Researcher: The target is a blue (type 1) copper domain-containing protein from Hyphomicrobiales, possibly just one domain of it. The site is made mostly of loops, and the binder is a nanobody.

Target sequence: MVVIDQIDRMFDRKAVAMEKGDTLRFTNRDEFLHQIYVETDGFSFDSDEQAPGEVIDVTFPRQGDYEVRCGIHPRMSLAVSVE

Starting nanobody: QVQLQESGGGLVQAGGSLRLSCAASGNTHNLVQMGWYRQAPGKEREFVAGIAGSSTKYADSVKGRFTISRDNAKNTVYLQMNSLKPEDTAVYYCAADDIDTDVDYWGQGTQVTVSS

Co-folded model of the target and the binder:
């Protein structure tokens, strides 16, 4: 399990590498809503609105490259490489 | 710049209702969400309810009792608070998220006191 913080309208890193079946845990450390959104060929995930302090877990089922975004803040992006 | 003005707070008996208003003025075009927060004495400020576009989100402690809504013509967000409990006693703040400035705008707060 890898923890990714959301703070100051940013993910705490630009990229993360992990193994198939591993979980990303997204915190919300801002005082406003975020939204975990993934739209990659073969995998889609939408957390809906994520309240401050709420935790959202995402598991990537296959090897590949994914992009995680915030559905509210379009500048936020995290590259995910699954081995 | 954005200014936020809360109103509608007051003293109410348990089981009662209040409606809070937050009027936004200034350059409001880049606000991507607005919300209500509260802070009780000796506690940290906590999220109560938020509205982003047409979507709403509530803290578990108020779900089913509070409703957030927006009147775009008046640039105003409301919090309808029903079935109030003494635990809801707090200063309620309105806040807005501006995507262009990365600045949170906050109102001055309005006191809600729920007597038993």
């Amino acid at each position: 399990m890898v923890v990714i913080d959301q703070i100051d309208r940013m993910f705490d890193r630009k990229a993360v590498a992990m193994e198939k079946g591993d979980t990303l845990r997204f915190t919300n450390r801002d005082e406003f809503l975020h939204q975990i959104y993934v739209e990659t060929d073969g995998f889609s995930f939408d957390s809906d609105e994520q309240a401050p302090g709420e935790v959202i877990d995402v598991t990537f089922p296959r090897q590949g490259d994914y992009e995680v975004r915030c559905g509210i803040h379009p500048r936020m992006s995290l590259a995910v490489s699954v081995e | 710049q954005v200014q936020l003005q809360e109103s509608g707070g007051g003293l109410v008996q348990a089981g009662g209702s209040l409606r809070l208003s937050c009027a936004a003025s200034g350059n409001t075009h880049n606000l991507v969400q607005m919300g209500w927060y509260r802070q009780a004495p000796g506690k940290e400020r906590e999220f109560v309810a938020g509205i982003a576009g047409s979507s709403t989100k509530y803290a578990d402690s108020v779900k089913g009792r509070f409703t957030i809504s927006r009147d775009n013509a008046k640039n105003t967000v409301y919090l309808q608070m029903n079935s109030l409990k003494p635990e809801d006693t707090a200063v309620y703040y309105c806040a807005a998220d501006d995507i262009d400035t990365d600045v949170d705008y906050w109102g001055q707060g309005t006191q809600v006191t729920v007597s038993s």

Modeller: Every structure and binding outcome here comes from computation, with no experiment behind it. Numbering runs sequentially along each chain, without an antibody scheme. The site includes hydrophobic Phe32, Leu33, Ile72 and Pro74, basic Arg9 and Arg75, His73, and acidic Glu31, Glu49 and Glu54. Each mutant is compared with the working design, the best so far.

Researcher: Are leucine 31 to isoleucine, valine 32 to leucine and valine 103 to glutamate together favourable for binding?

Modeller: Favourable, by prediction, so this becomes the working design. In CDR1, Leu32 keeps valine's contact with target Ile72 and also reaches His73, while position 31 makes no steady contact either way. In CDR3, Glu103 gains a backbone hydrogen bond to target Arg9. No single replacement can take the credit.

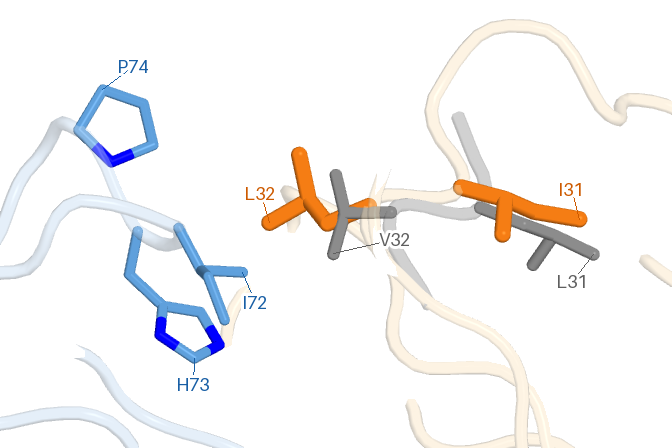
Valine 32 to leucine and leucine 31 to isoleucine near target Ile72, His73 and Pro74, with old side chains gray, new ones orange and target residues blue. Throughout, dashed lines are the polar contacts of just the one model drawn; only those that persist from model to model count as bonds in the text.

Researcher: Do isoleucine 51 to methionine and aspartate 100 to tryptophan improve affinity?

Modeller: No, predicted affinity drops. CDR2 position 51 still only grazes target Leu33. Trp100 lies against target Pro74 and Arg75 and makes a backbone hydrogen bond to Arg75, but the binder's Ile99 loses its own, and its Leu32 leaves target His73. The gains may merely displace existing contacts.

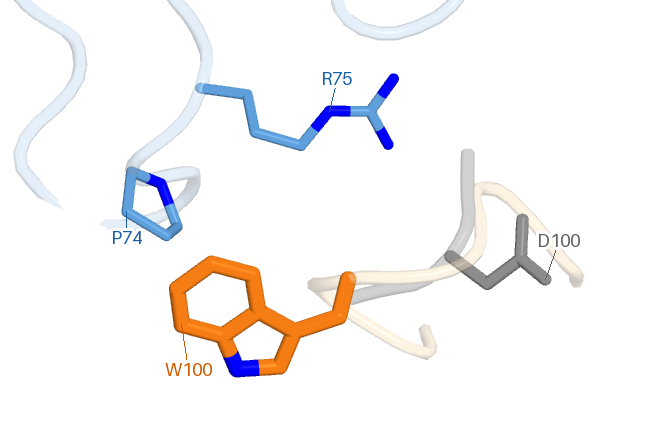
Aspartate 100 to tryptophan beside target Pro74 and Arg75.

Researcher: Does a mutant with lysine 57 to leucine, aspartate 97 to leucine and aspartate 100 to glycine bind less well?

Modeller: Yes, far less well in the prediction, with no reliable placement on the target. In the working design, CDR2's Lys57 forms a salt bridge with target Glu54, and CDR3's Asp97 with target Arg9. Leucine can form neither, a plausible cause.

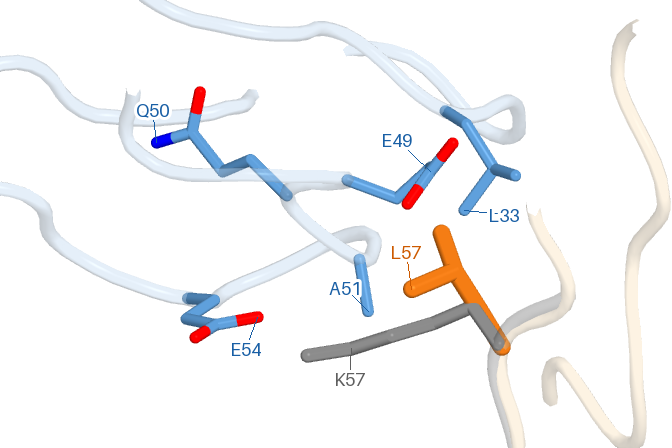
Lysine 57 to leucine, overlaid on the earlier pose, near target Leu33, Glu49 and Glu54.

Researcher: What's the binding outcome of serine 55 to isoleucine?

Modeller: A large predicted reduction. This CDR2 serine hydrogen-bonds to target Glu49, whereas isoleucine just rests against it, probably leaving the carboxylate short of a polar partner.

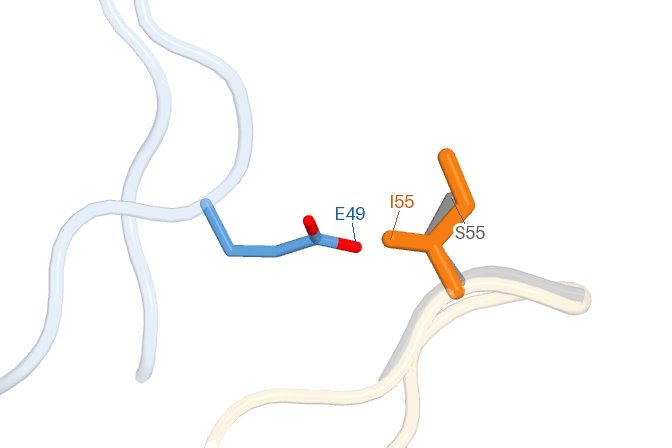
Serine 55 to isoleucine beside target Glu49.

Researcher: Is the interaction likely to be reinforced by alanine 52 to valine?

Modeller: Yes, likely reinforced, and it is carried forward. Both CDR2 side chains contact target Ile72, but the larger valine probably fills that hydrophobic spot better. The binder's Asp97 also settles against target Arg9.

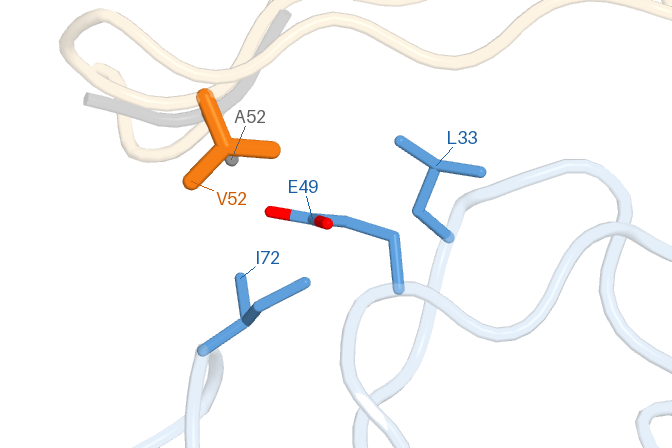
Alanine 52 to valine near target Leu33, Glu49 and Ile72.

Researcher: Suppose I introduce aspartate 97 to isoleucine and aspartate 102 to glutamate. What happens?

Modeller: Predicted binding decreases sharply, and the pose becomes uncertain. Isoleucine cannot reproduce Asp97's salt bridge to target Arg9 or its hydrogen bond to His73. Glutamate keeps the charge that pairs Asp102 with target Arg75, but its extra length may also matter.

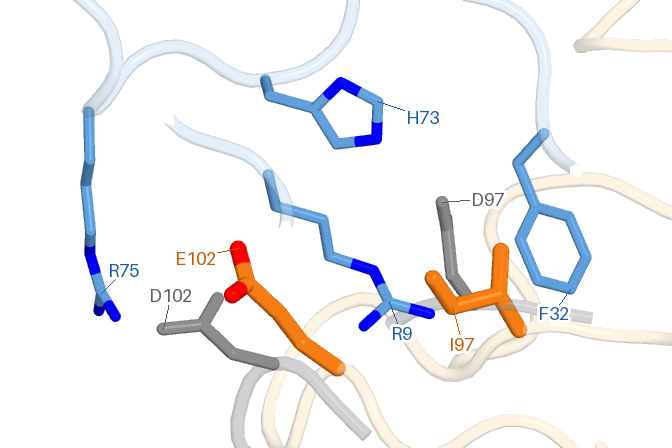
Aspartate 97 to isoleucine and aspartate 102 to glutamate near target Arg9, His73 and Arg75.

Researcher: Are leucine 32 to asparagine and lysine 57 to threonine favourable or unfavourable?

Modeller: Strongly unfavourable, as modelled. Polar Asn32 hardly meets target Ile72 and loses His73. Short, neutral Thr57 still touches target Leu33 and Glu49, but gives up the Glu54 salt bridge and the hydrogen bond to Glu49's backbone. Either replacement could be responsible.

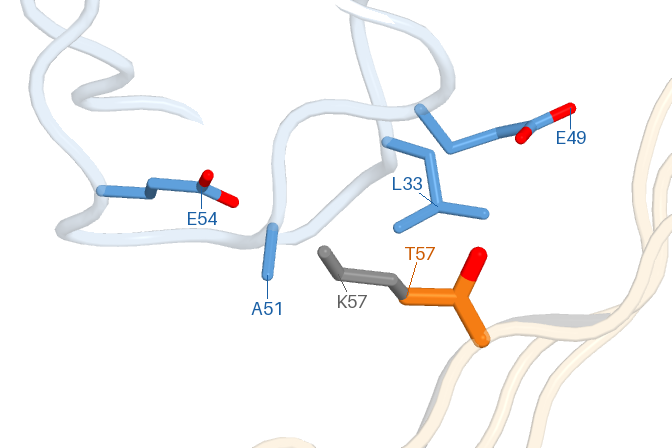
Lysine 57 to threonine near target Leu33, Glu49, Ala51 and Glu54.

Researcher: Does affinity improve with valine 52 to asparagine, serine 55 to tyrosine and aspartate 102 to tryptophan?

Modeller: No, predicted affinity falls steeply, and no dependable pose emerges. The mutant puts a polar group where valine meets target Ile72, a bulky ring where serine bonds to Glu49, and an uncharged one where aspartate pairs with Arg75. All three could hurt.

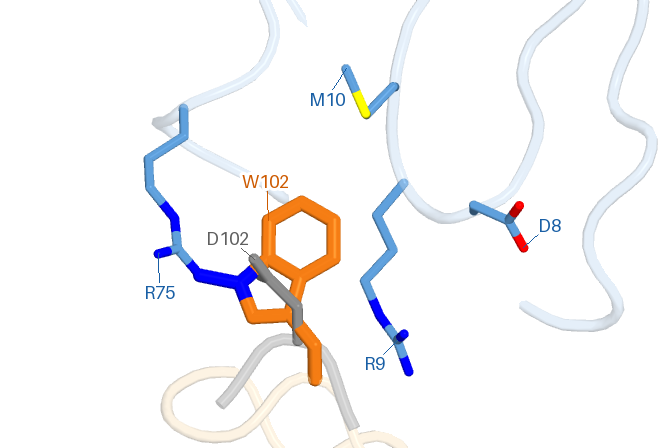
Aspartate 102 to tryptophan near target Arg9 and Arg75.

Researcher: Does the aspartate 100 to valine mutant bind less well?

Modeller: Yes, it is predicted to. Asp100 has no steady contact, and valine gains a backbone hydrogen bond to target Arg75. However, the binder's Leu32 loses target His73, and its Asp97 fits less closely against Arg9. Aspartate may help indirectly, through loop shape or charge.

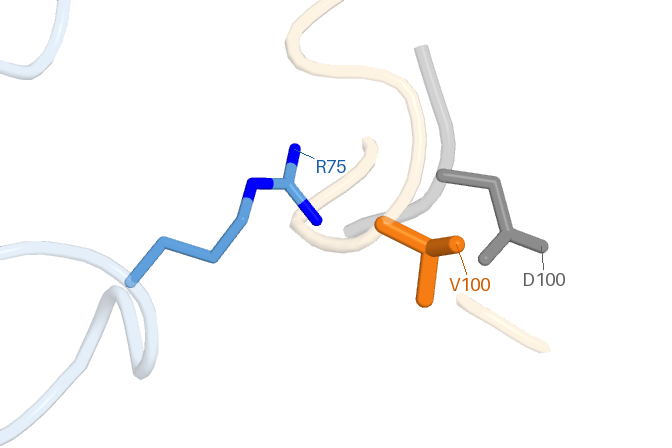
Aspartate 100 to valine beside target Arg75.

Researcher: What's the outcome of glycine 50 to leucine?

Modeller: A large reduction in predicted binding. This CDR2 glycine only brushes target Leu33, while leucine presses against Phe32, Leu33 and Pro52. The binder's Leu32, Phe47 and Lys57 all lose contacts, suggesting the side chain wedges the partners apart.

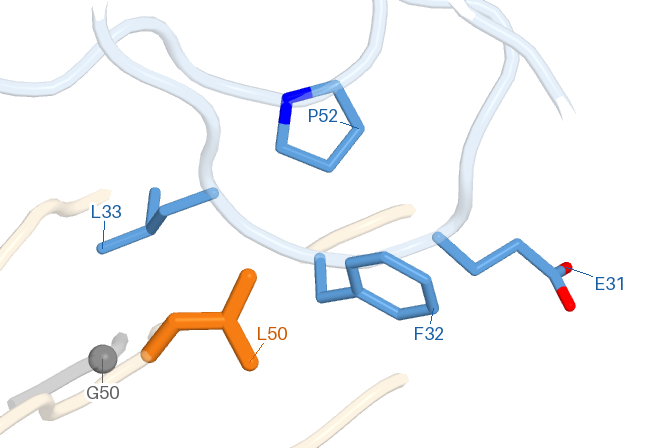
Glycine 50 to leucine near target Phe32, Leu33 and Pro52.

Researcher: Are isoleucine 99 to methionine and glutamate 103 to asparagine likely to reinforce the interaction?

Modeller: Yes, likely reinforced, giving a new working design. Position 99 trades contact with target Pro74 for a backbone hydrogen bond to Arg75. Glu103 by now only skims target Arg9, and Asn103 restores the backbone bond there. Since both bonds use backbone, the side chains may act through CDR3's shape.

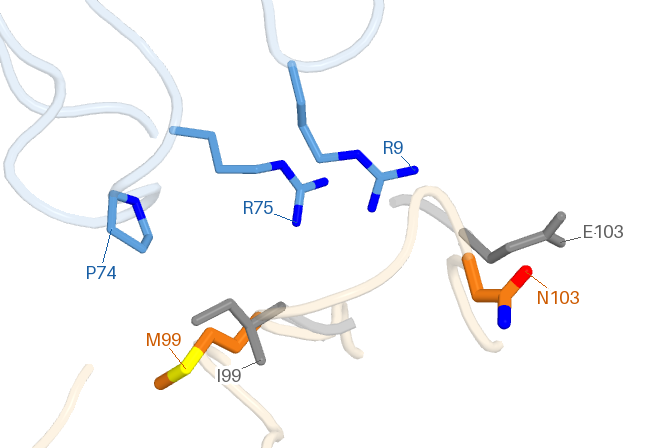
Isoleucine 99 to methionine and glutamate 103 to asparagine near target Arg9, Pro74 and Arg75.

Researcher: What happens with methionine 99 to leucine, aspartate 102 to glutamine and aspartate 104 to threonine?

Modeller: Predicted binding decreases greatly. Leu99 loses the backbone bond to target Arg75, and Gln102 turns the salt bridge there into a neutral hydrogen bond. Thr104 bonds to target Arg9 but leaves Phe32, as do the binder's Ala95 and Trp106.

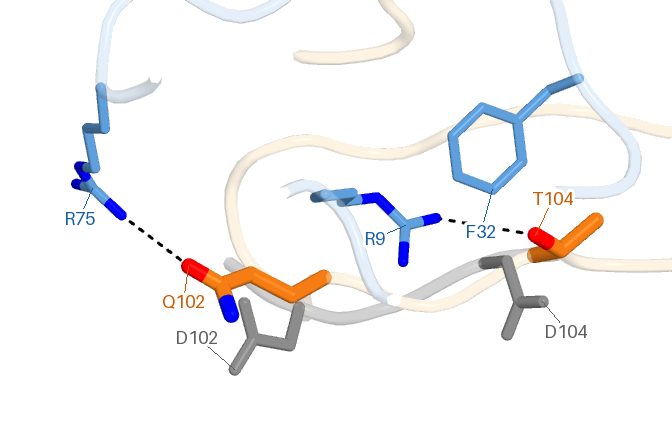
Aspartate 102 to glutamine and aspartate 104 to threonine near target Arg9, Phe32 and Arg75.

Researcher: Is it favourable to combine aspartate 100 to valine, aspartate 102 to glutamine and aspartate 104 to threonine?

Modeller: Very unfavourable, by prediction. Position 100 stays marginal, while the same salt bridge to target Arg75 and contacts with Phe32 disappear. Stripping acids from a loop facing arginines probably weakens the electrostatic attraction.

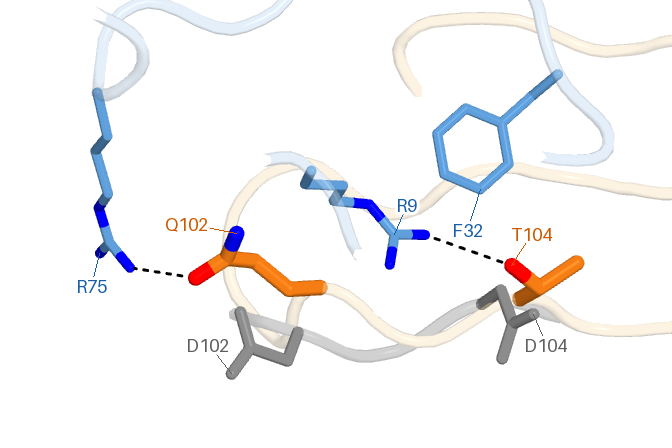
Aspartate 102 to glutamine and aspartate 104 to threonine, in the valine 100 mutant, near target Arg9, Phe32 and Arg75.

Researcher: Do aspartate 97 to proline, asparagine 103 to serine and aspartate 104 to glycine improve affinity?

Modeller: No, computed affinity drops a long way. Pro97 still touches target Phe32 but loses the bonds to Arg9 and His73. Ser103 loses the backbone bond to target Arg9, and Gly104 scarcely reaches Phe32. Proline and glycine may also reshape the loop.

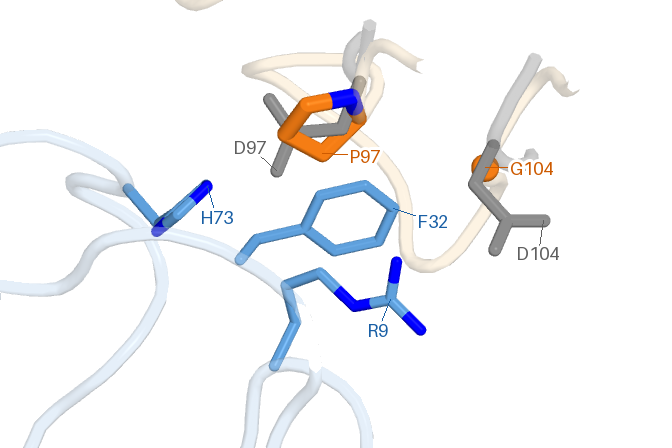
Aspartate 97 to proline and aspartate 104 to glycine near target Arg9, Phe32 and His73.

Researcher: Does a mutant with leucine 32 to tyrosine, glutamine 33 to histidine and threonine 101 to serine bind less well?

Modeller: Yes, much less well as modelled, with no trustworthy pose. Tyrosine may crowd target Ile72 and His73, and histidine may miss Gln33's hydrogen bond to the backbone of target Leu33. Thr101 is peripheral, so I suspect the CDR1 pair.

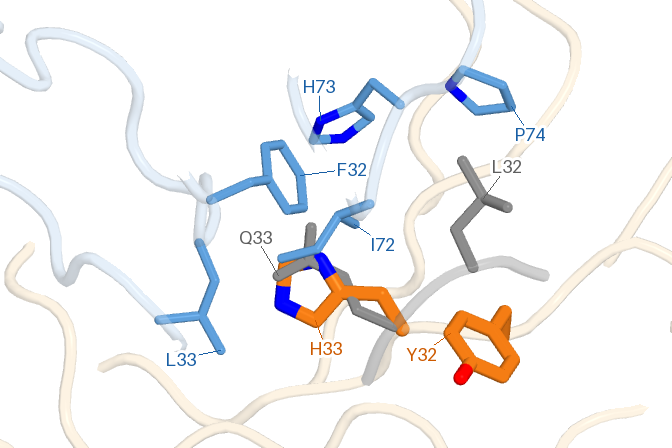
Glutamine 33 to histidine and leucine 32 to tyrosine near target Phe32, Leu33, Ile72 and His73.

Researcher: What's the outcome of just aspartate 102 to glutamine and aspartate 104 to threonine?

Modeller: A large predicted reduction, so this pair suffices without a replacement at 99 or 100. Despite Thr104's hydrogen bond to target Arg9, the Arg75 salt bridge and much of the packing around Phe32 go. Which aspartate matters more is unresolved.

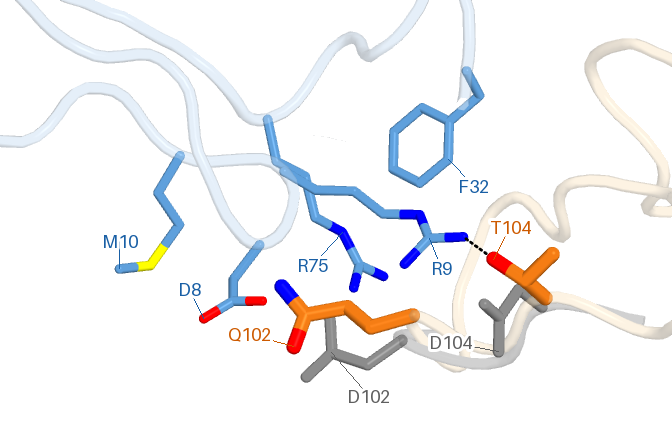
Aspartate 102 to glutamine and aspartate 104 to threonine as a double mutant, near target Arg9, Phe32 and Arg75.

Researcher: Is glycine 50 to serine likely to reinforce the interaction?

Modeller: No, likely badly undermined. Serine meets target Leu33, and the binder's Met99 loses its backbone bond to target Arg75. Those contacts hardly explain so large an effect, but together with leucine's result they suggest little room for any side chain.

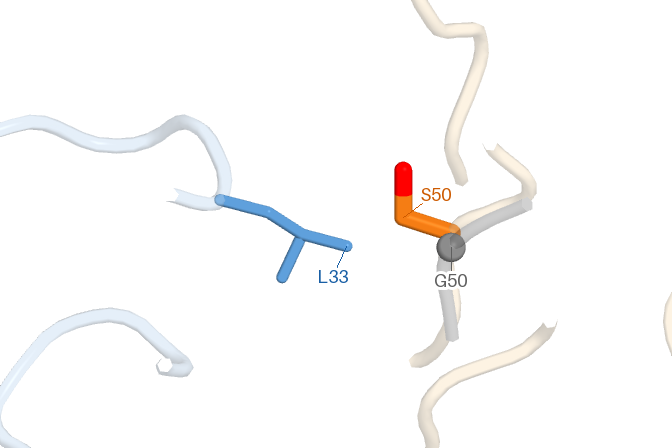
Glycine 50 to serine beside target Leu33.

Researcher: Which design is best overall?

Modeller: The one carrying Ile31, Leu32, Val52, Met99 and Asn103. It is predicted to bind far better than the start, with a confidently modelled interface.

Final sequence: QVQLQESGGGLVQAGGSLRLSCAASGNTHNILQMGWYRQAPGKEREFVAGIVGSSTKYADSVKGRFTISRDNAKNTVYLQMNSLKPEDTAVYYCAADDMDTDNDYWGQGTQVTVSS

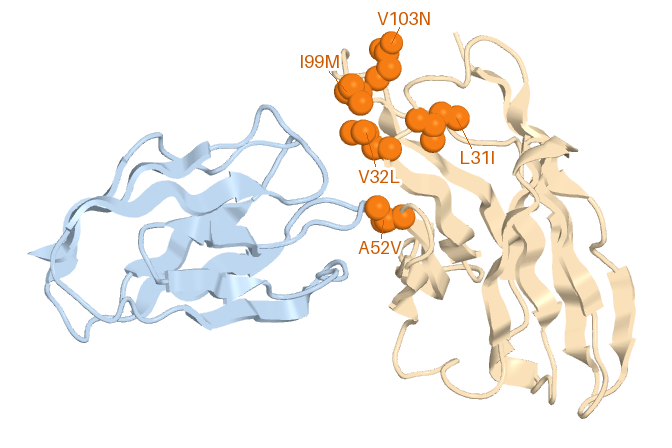
The final complex, target pale blue and binder pale orange, with side chains that differ from the start as orange spheres.

Researcher: What does this target want from a binder?

Modeller: The predictions favor an acidic CDR3, with Asp97 facing target Arg9 and His73, Asp102 facing Arg75, and Asp104 against Phe32. Met99 and Asn103 add backbone bonds to those arginines. They favor modest aliphatic side chains, Leu32 and Val52, against target Ile72, a small hydrogen-bond donor at 55 for target Glu49, and lysine at 57 for Glu54. Much of this rests on combined replacements.

The binder's Gln33 and Phe47 cover target Leu33, while framework Tyr37, Arg45 and Trp106 hold target Glu31, though those framework positions are untested. The predictions argue against neutralising the CDR3 aspartates, even peripheral Asp100, against trading polar bonds for hydrophobic contact, and against replacing Gly50.